# Fitting a nanobody to the UPF0250 protein BA177_12630

A single tyrosine, the only one in the UPF0250 protein BA177_12630 from Gammaproteobacteria, sat on a helix beside the protein's last strand. That helix and strand formed much of the target site for a designed nanobody. All structures and binding effects described here were computed, and it would take experiments to confirm them.

Target sequence: MSDEKPSLLEFPCEFPIKMMGRDSAEFQTTARRIVEQHAGPVSDEAIRTSPSRNGRFISITITIDAESQAQLDAIYIDLSAHDDVLVAL

Starting nanobody: DVQLVESGGGLVQPGGSLRLSCAASGFTLSDYNVGWFRQAPGKEREFIGAIIYVVDETYYAISERGRFTISRDNSKNTLYLQMNSLRPEDTAVYYCAADPGKKFIERPRYSMDYWGQGTLVTVSS

The predicted pose of the binder on its target:
């Protein structure tokens, strides 16, 4: 497996997951649920929201204690698959 | 067919500025996520920033710290990267990229459908 490369992140680490979707309670609930499925319960203090410049979208950032690259990859794959998630950085 | 052609790279002194251009053909830039990436020697490709068309907002990687500005001229179908306060660690091949998807998901790897050939920026005394 000569193509495998190690992760550049040193785990465990604090990792902010920034997600965007339409400004709705459904999006915020979905974003939190996807992250918690892989990272366990997150406190309200780990969650930050802000509206987009024009107010049509909302950004939610959930900071987790990431344990591995595989954990992060699984979160982003699930975010990518969900219609309500437009951006994940 | 879809093409992206970067220009404006070259040698620049530390502290200098440089503006890169990316001329797009075969599609309308405002209908695509469009952005800039770079790859320094021996390192992985790094996201700089992108204009995400569905939300009509520009996002920058935290590491660039506001020295770089992405802009678009729709009448010329051209994307720009303005780079200020350049440092030797900014030396890299800079790539323009575009993706028609309604979403922009950074991980596990940046997945853009179309890439330019790149333009070399060297920051050296």
């Amino acid at each position: 497996m000569s193509d495998e490369k190690p992760s550049l992140l040193e785990f465990p680490c604090e990792f902010p997951i920034k997600m965007m979707g339409r400004d709705s309670a459904e999006f915020q609930t979905t974003a939190r649920r996807i992250v918690e499925q892989h990272a366990g319960p997150v406190s309200d203090e780990a969650i930050r929201t802000s509206p987009s410049r024009n107010g049509r979208f909302i950004s939610i950032t959930i900071t987790i204690d990431a344990e591995s690259q595989a954990q992060l990859d699984a979160i982003y794959i699930d975010l990518s698959a969900h219609d309500d998630v437009l951006v994940a950085l | 067919d879809v093409q992206l052609v970067e220009s404006g790279g070259g040698l620049v002194q530390p502290g200098g500025s440089l503006r890169l251009s990316c001329a797009a053909s075969g599609f309308t830039l405002s209908d695509y996520n469009v952005g800039w990436f770079r790859q320094a020697p021996g390192k992985e490709r790094e996201f700089i920033g992108a204009i995400i068309y569905v939300v009509d907002e520009t996002y920058y990687a935290i590491s660039e710290r506001g020295r770089f500005t992405i802009s678009r001229d729709n009448s010329k179908n051209t994307l720009y990267l303005q780079m200020n306060s350049l440092r030797p660690e900014d030396t890299a091949v800079y790539y323009c990229a575009a993706d028609p998807g309604k979403k922009f998901i950074e991980r596990p790897r940046y997945s853009m459908d179309y890439w330019g050939q790149g333009t070399l920026v060297t920051v050296s005394s």

Residues were numbered sequentially along each chain, without an antibody numbering scheme. The binder's CDR3 loop formed backbone hydrogen bonds with target L86 and A88 and reached the tyrosine, Y76, while CDR2 lay against neighboring strands. Each design made swaps in the baseline, the best binder up to that point.

1. The first swap was I to Y at position 105, where the CDR3 isoleucine nestled between target helix residues Y76 and S80 and strand residues V87 and A88. Predicted affinity was about the same, and the baseline stood. The binder took a different pose, with the new ring touching only target Y76, perhaps because it did not fit the original space.

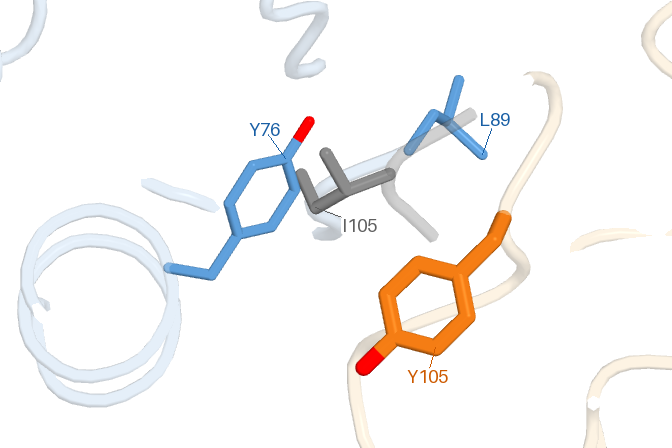
I to Y at position 105, with the old binder laid onto the new pose, the old side chain gray, the new one orange and target Y76 and L89 blue. These views use one predicted model apiece and draw its polar contacts as dashes; the discussion ignores those that don't recur across predictions.

2. K to I at position 103 replaced a CDR3 lysine that hydrogen-bonded to the backbone of target S80 and H82 and leaned on S80 and L86. This was predicted to be deleterious and was dropped. No reliable pose emerged. Lysine's amine suits the exposed carbonyls at a helix end, and isoleucine probably suffered for lacking it.

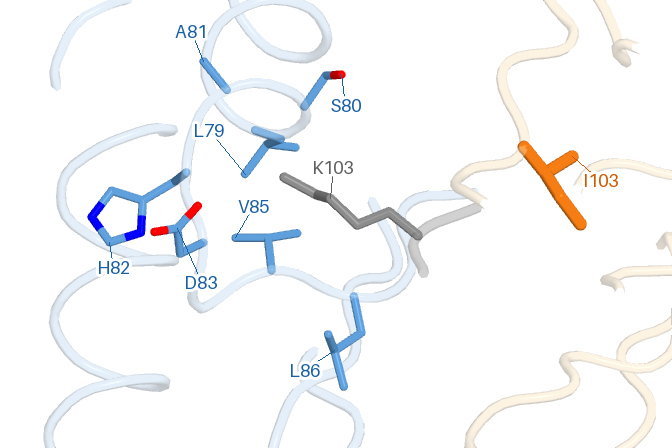
K to I at position 103, laid onto the earlier pose, with target S80, H82 and L86.

3. R to Y at position 109 changed a CDR3 residue with no lasting target contact. The swap was predicted to be neutral and was not kept. The tyrosine also stayed unengaged, although binder D56 gained a salt bridge to target R53.

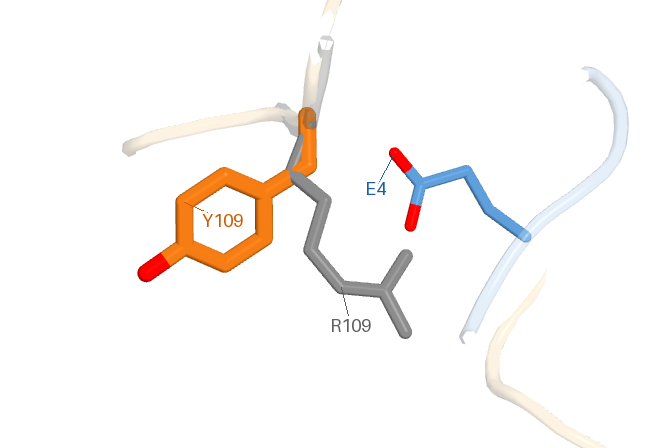
R to Y at position 109, with target E4.

4. D to E at position 56 lengthened a CDR2 side chain that only grazed target R53. Predicted affinity hardly moved, so the aspartate stayed. Glutamate reached target R56 to form a salt bridge, but such pairs often gain little when they compete with water.

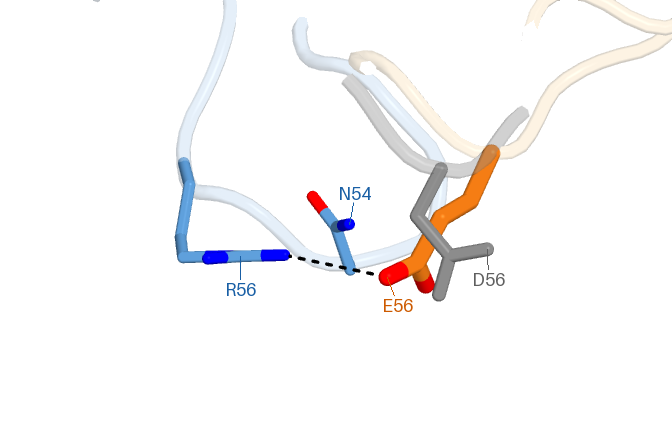
D to E at position 56, with target N54 and R56.

5. This design paired F to Y at position 104 with I to M at position 105. Binder F104 made backbone hydrogen bonds with target L86 and A88 and touched L89, while binder I105 bridged helix and strand. Predicted affinity was lower, and neither swap was kept. Without a dependable pose, the contacts could not explain the loss.

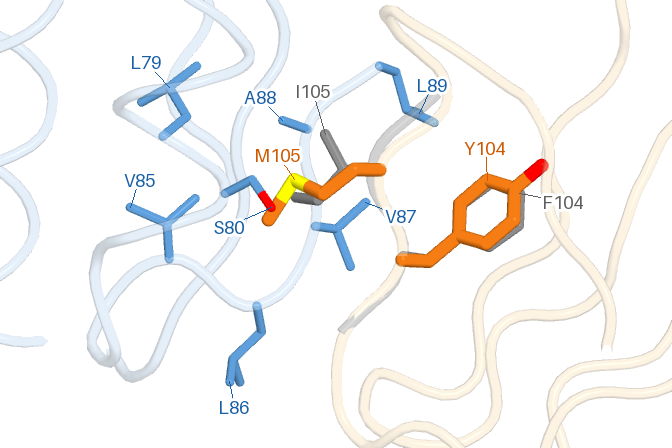
F to Y at position 104 and I to M at position 105, with target S80 and L86 through L89.

6. I to M at position 105 came next with R to V at position 107, altering both the bridging isoleucine and an arginine resting on target F15 and Y76. The design was predicted to bind more weakly and was set aside. Its pose was again uncertain. Flexible methionine was the shared suspect, but it was never tested alone.

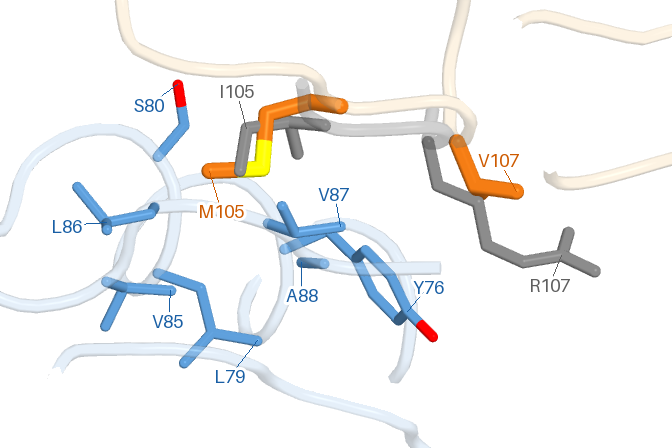
I to M at position 105 and R to V at position 107, with target Y76, S80 and A88.

7. Y to F at position 59 removed the hydroxyl from a CDR2 ring lying against target K18, M20 and L89. Predicted affinity was higher, and this became the baseline. The ring kept those partners and added target V87, plausibly settling further into the nonpolar patch in this pose. Binder I62 also met target P16, while binder K103 stopped leaning on target S80.

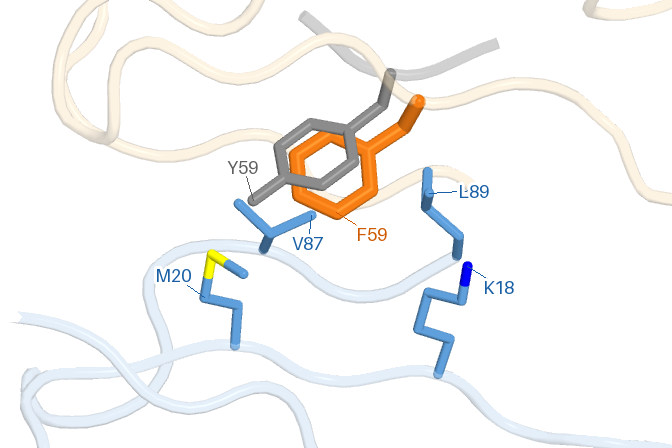
Y to F at position 59, with target K18, M20, V87 and L89.

8. V to W at position 55 enlarged a CDR2 residue touching target M20 and F57. The binder was predicted to bind more weakly, so valine remained. Tryptophan lay against target R22 and L86 instead, and binder P108 left target D73 as the pose shifted. The ring was probably too large for valine's spot.

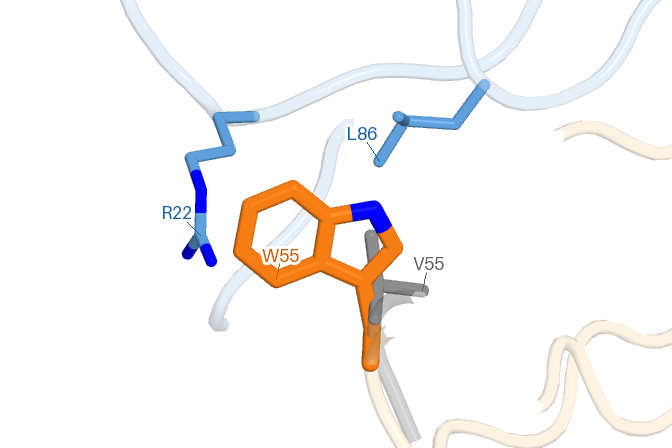
V to W at position 55, with the old binder laid onto the new pose beside target R22 and L86.

9. E to V at position 106 altered a CDR3 residue that paired backbones with target A88 and touched L89. The swap was predicted to be beneficial and entered the baseline. Both contacts persisted, suggesting that the gain came from side-chain character: valine favors strand geometry and suits a neighboring leucine better than a charge does.

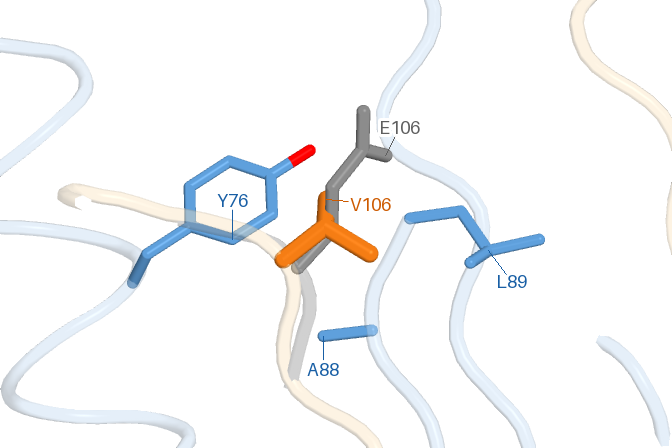
E to V at position 106, with target Y76, A88 and L89.

10. V to M at position 34 in CDR1 accompanied Y to P at position 110 and S to I at position 111 in CDR3. None of the old residues consistently touched the target. The design was predicted to bind more tightly, and all three swaps were carried forward. The new residues made no steady contact either, leaving the gain unexplained, though loop shape may have mattered.

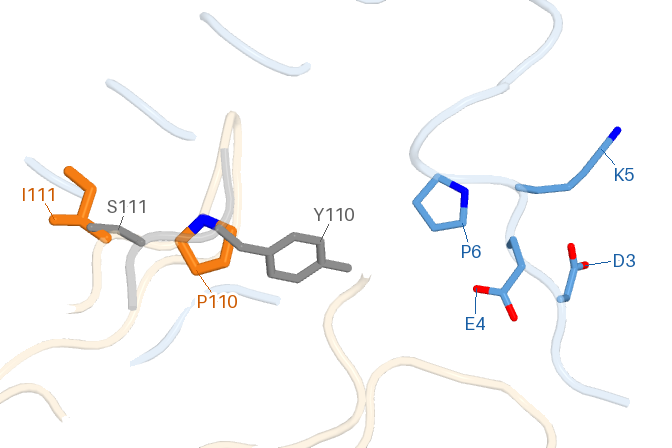
Y to P at position 110 and S to I at position 111, with target D3 through P6.

11. R to P at position 107 was combined with M to F at position 112. The arginine lay against target F15 and Y76, and the methionine had no regular target partner. Predicted affinity was lower, and both swaps were discarded. In a shifted pose, proline touched target Y76 and L89 but not F15, and binder I105 lost target V87. Proline's rigidity may have distorted the loop, though its effect was not isolated.

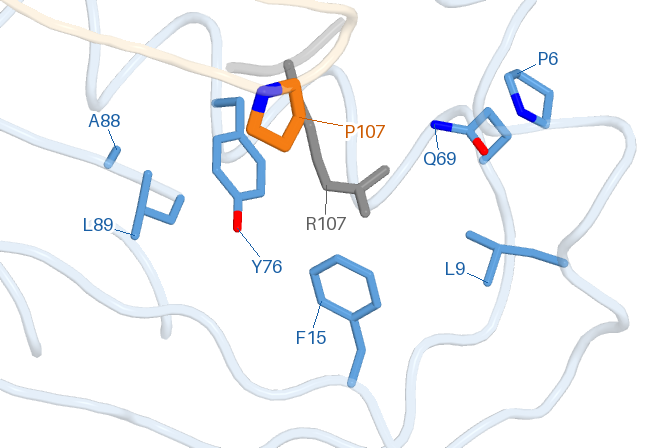
R to P at position 107, with target F15, Y76 and L89.

12. L to I at position 29, a CDR1 site without steady target contact, joined F to Y at position 59, where the ring touched target K18, M20, V87 and L89. Together they were predicted to be beneficial, giving a new baseline. The pose shifted and the tyrosine kept only target L89. Binder V54, V55 and E57 gained target F57, V87 and M20 respectively, while some other contacts lapsed. Given design 7, the preferred ring may have depended on context, or the other swap may have supplied the gain.

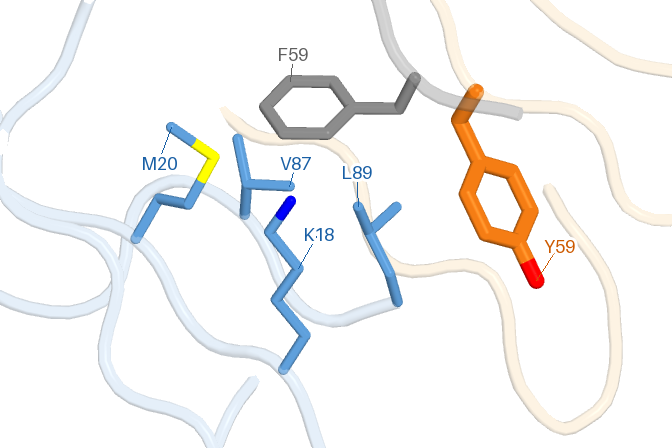
F to Y at position 59, with target K18, M20, V87 and L89.

13. V to I at position 54 extended a CDR2 side chain resting on target F57. Predicted affinity was essentially unchanged, and valine was retained. Isoleucine only brushed that ring, so its extra carbon apparently added nothing useful.

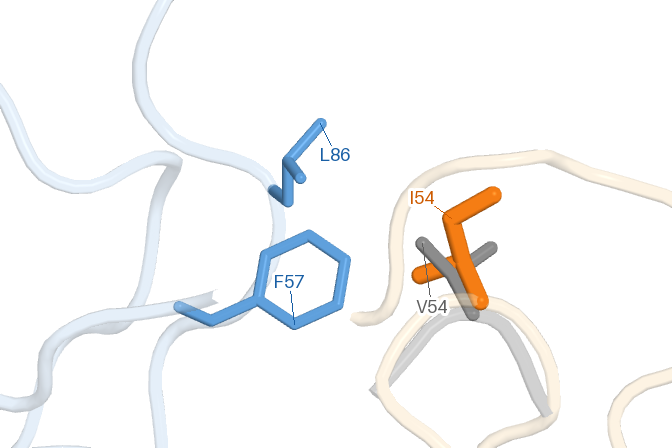
V to I at position 54, with target F57 and L86.

14. I to T at position 52 came with K to W at position 103. The CDR2 isoleucine touched target V87, and the lysine bonded to the backbone of target S80 and H82. Predicted affinity was far lower, and the baseline held. Threonine still touched target V87, while tryptophan bonded to the backbone of target D83 and V85 instead. Losing the lysine probably hurt, as in design 2, but a more polar position 52 could also have contributed.

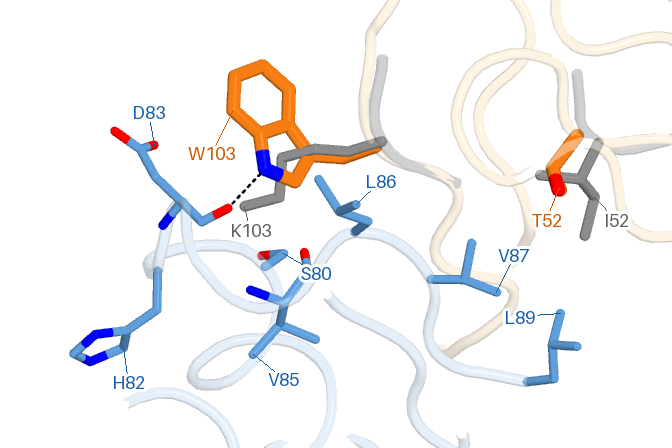
I to T at position 52 and K to W at position 103, with target H82, D83, V85 and V87.

15. I to W at position 105 replaced the side chain seated among target Y76, S80, V87 and A88. This was predicted to be deleterious and went no further. Tryptophan kept only target S80 and A88. The pose shifted, making new contacts elsewhere but pulling binder I52 and V55 off target V87, as though the bulky ring had levered the nanobody aside.

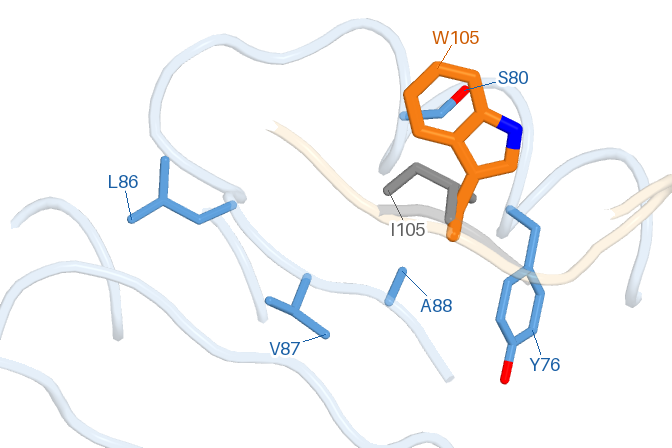
I to W at position 105, with target Y76, S80, V87 and A88.

16. This design combined K to R at position 102, V to R at position 106 and R to G at position 109. The lysine skimmed target L86, the valine engaged target A88 and L89, and the old arginine had no steady contact. Predicted affinity was lower, so none was adopted. Binder R106 preserved valine's contacts, but binder R102 approached target R22, and binder I105 lost target Y76 and V87. Charge repulsion and looser packing were both plausible causes.

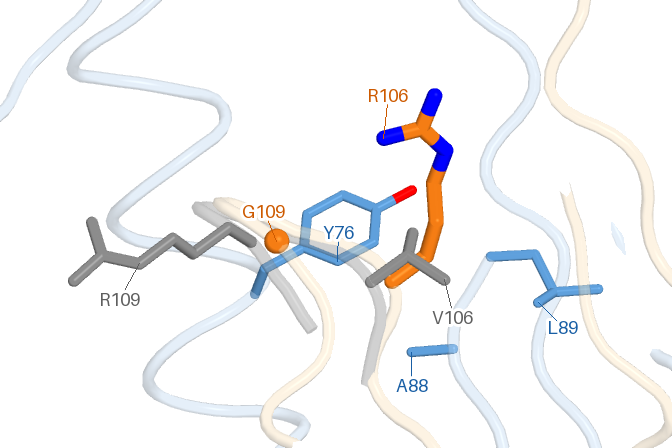
V to R at position 106 and R to G at position 109, with target Y76, A88 and L89.

17. V to Y at position 106 put a ring where valine paired backbones with target A88 and touched L89. The design was predicted to bind far more weakly and was rejected. Those contacts survived, but the pose shifted, costing binder K103 its packing against target S80 and binder I105 its contact with target Y76. The added bulk probably unseated its neighbors.

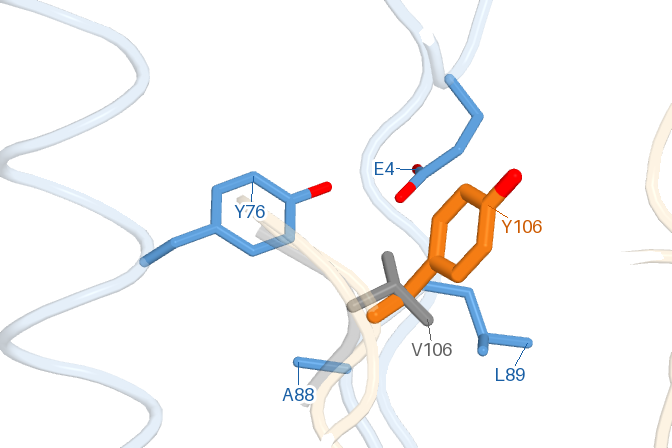
V to Y at position 106, with target Y76, A88 and L89.

Design 12 was the best overall, with predicted affinity far higher than at the start. It carried I29, M34, V106, P110 and I111, with position 59 back at tyrosine.

Final nanobody: DVQLVESGGGLVQPGGSLRLSCAASGFTISDYNMGWFRQAPGKEREFIGAIIYVVDETYYAISERGRFTISRDNSKNTLYLQMNSLRPEDTAVYYCAADPGKKFIVRPRPIMDYWGQGTLVTVSS

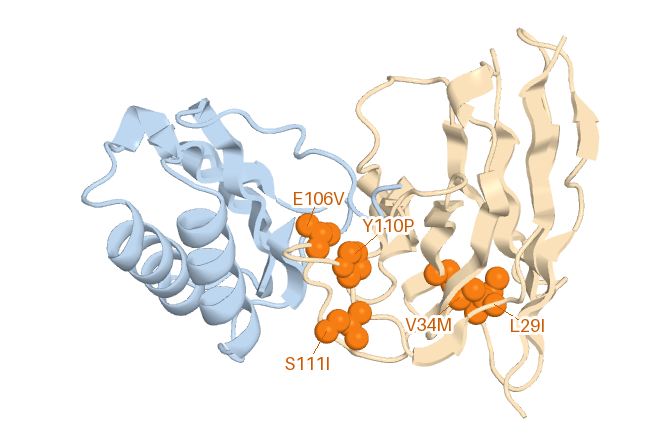
The final complex, with the target pale blue, the binder pale orange and side chains that differ from the start as orange spheres.

The predictions favored a CDR3 whose backbone, at positions 104 and 106, paired with target L86 and A88. Around that pairing, they preferred lysine at 103 for the helix end, isoleucine at 105 between helix and strand, and compact, nonpolar valine at 106. Binder F104 and R107 were also retained, though neither was varied alone. In CDR2, modest hydrophobic side chains at 52, 54 and 55 covered target V87, F57 and M20, with an aromatic ring at 59 against target L89. Added salt bridges brought no predicted benefit, and the predictions argued against losing the lysine at 103, putting tryptophan at 55 or 105, or putting tyrosine at 106.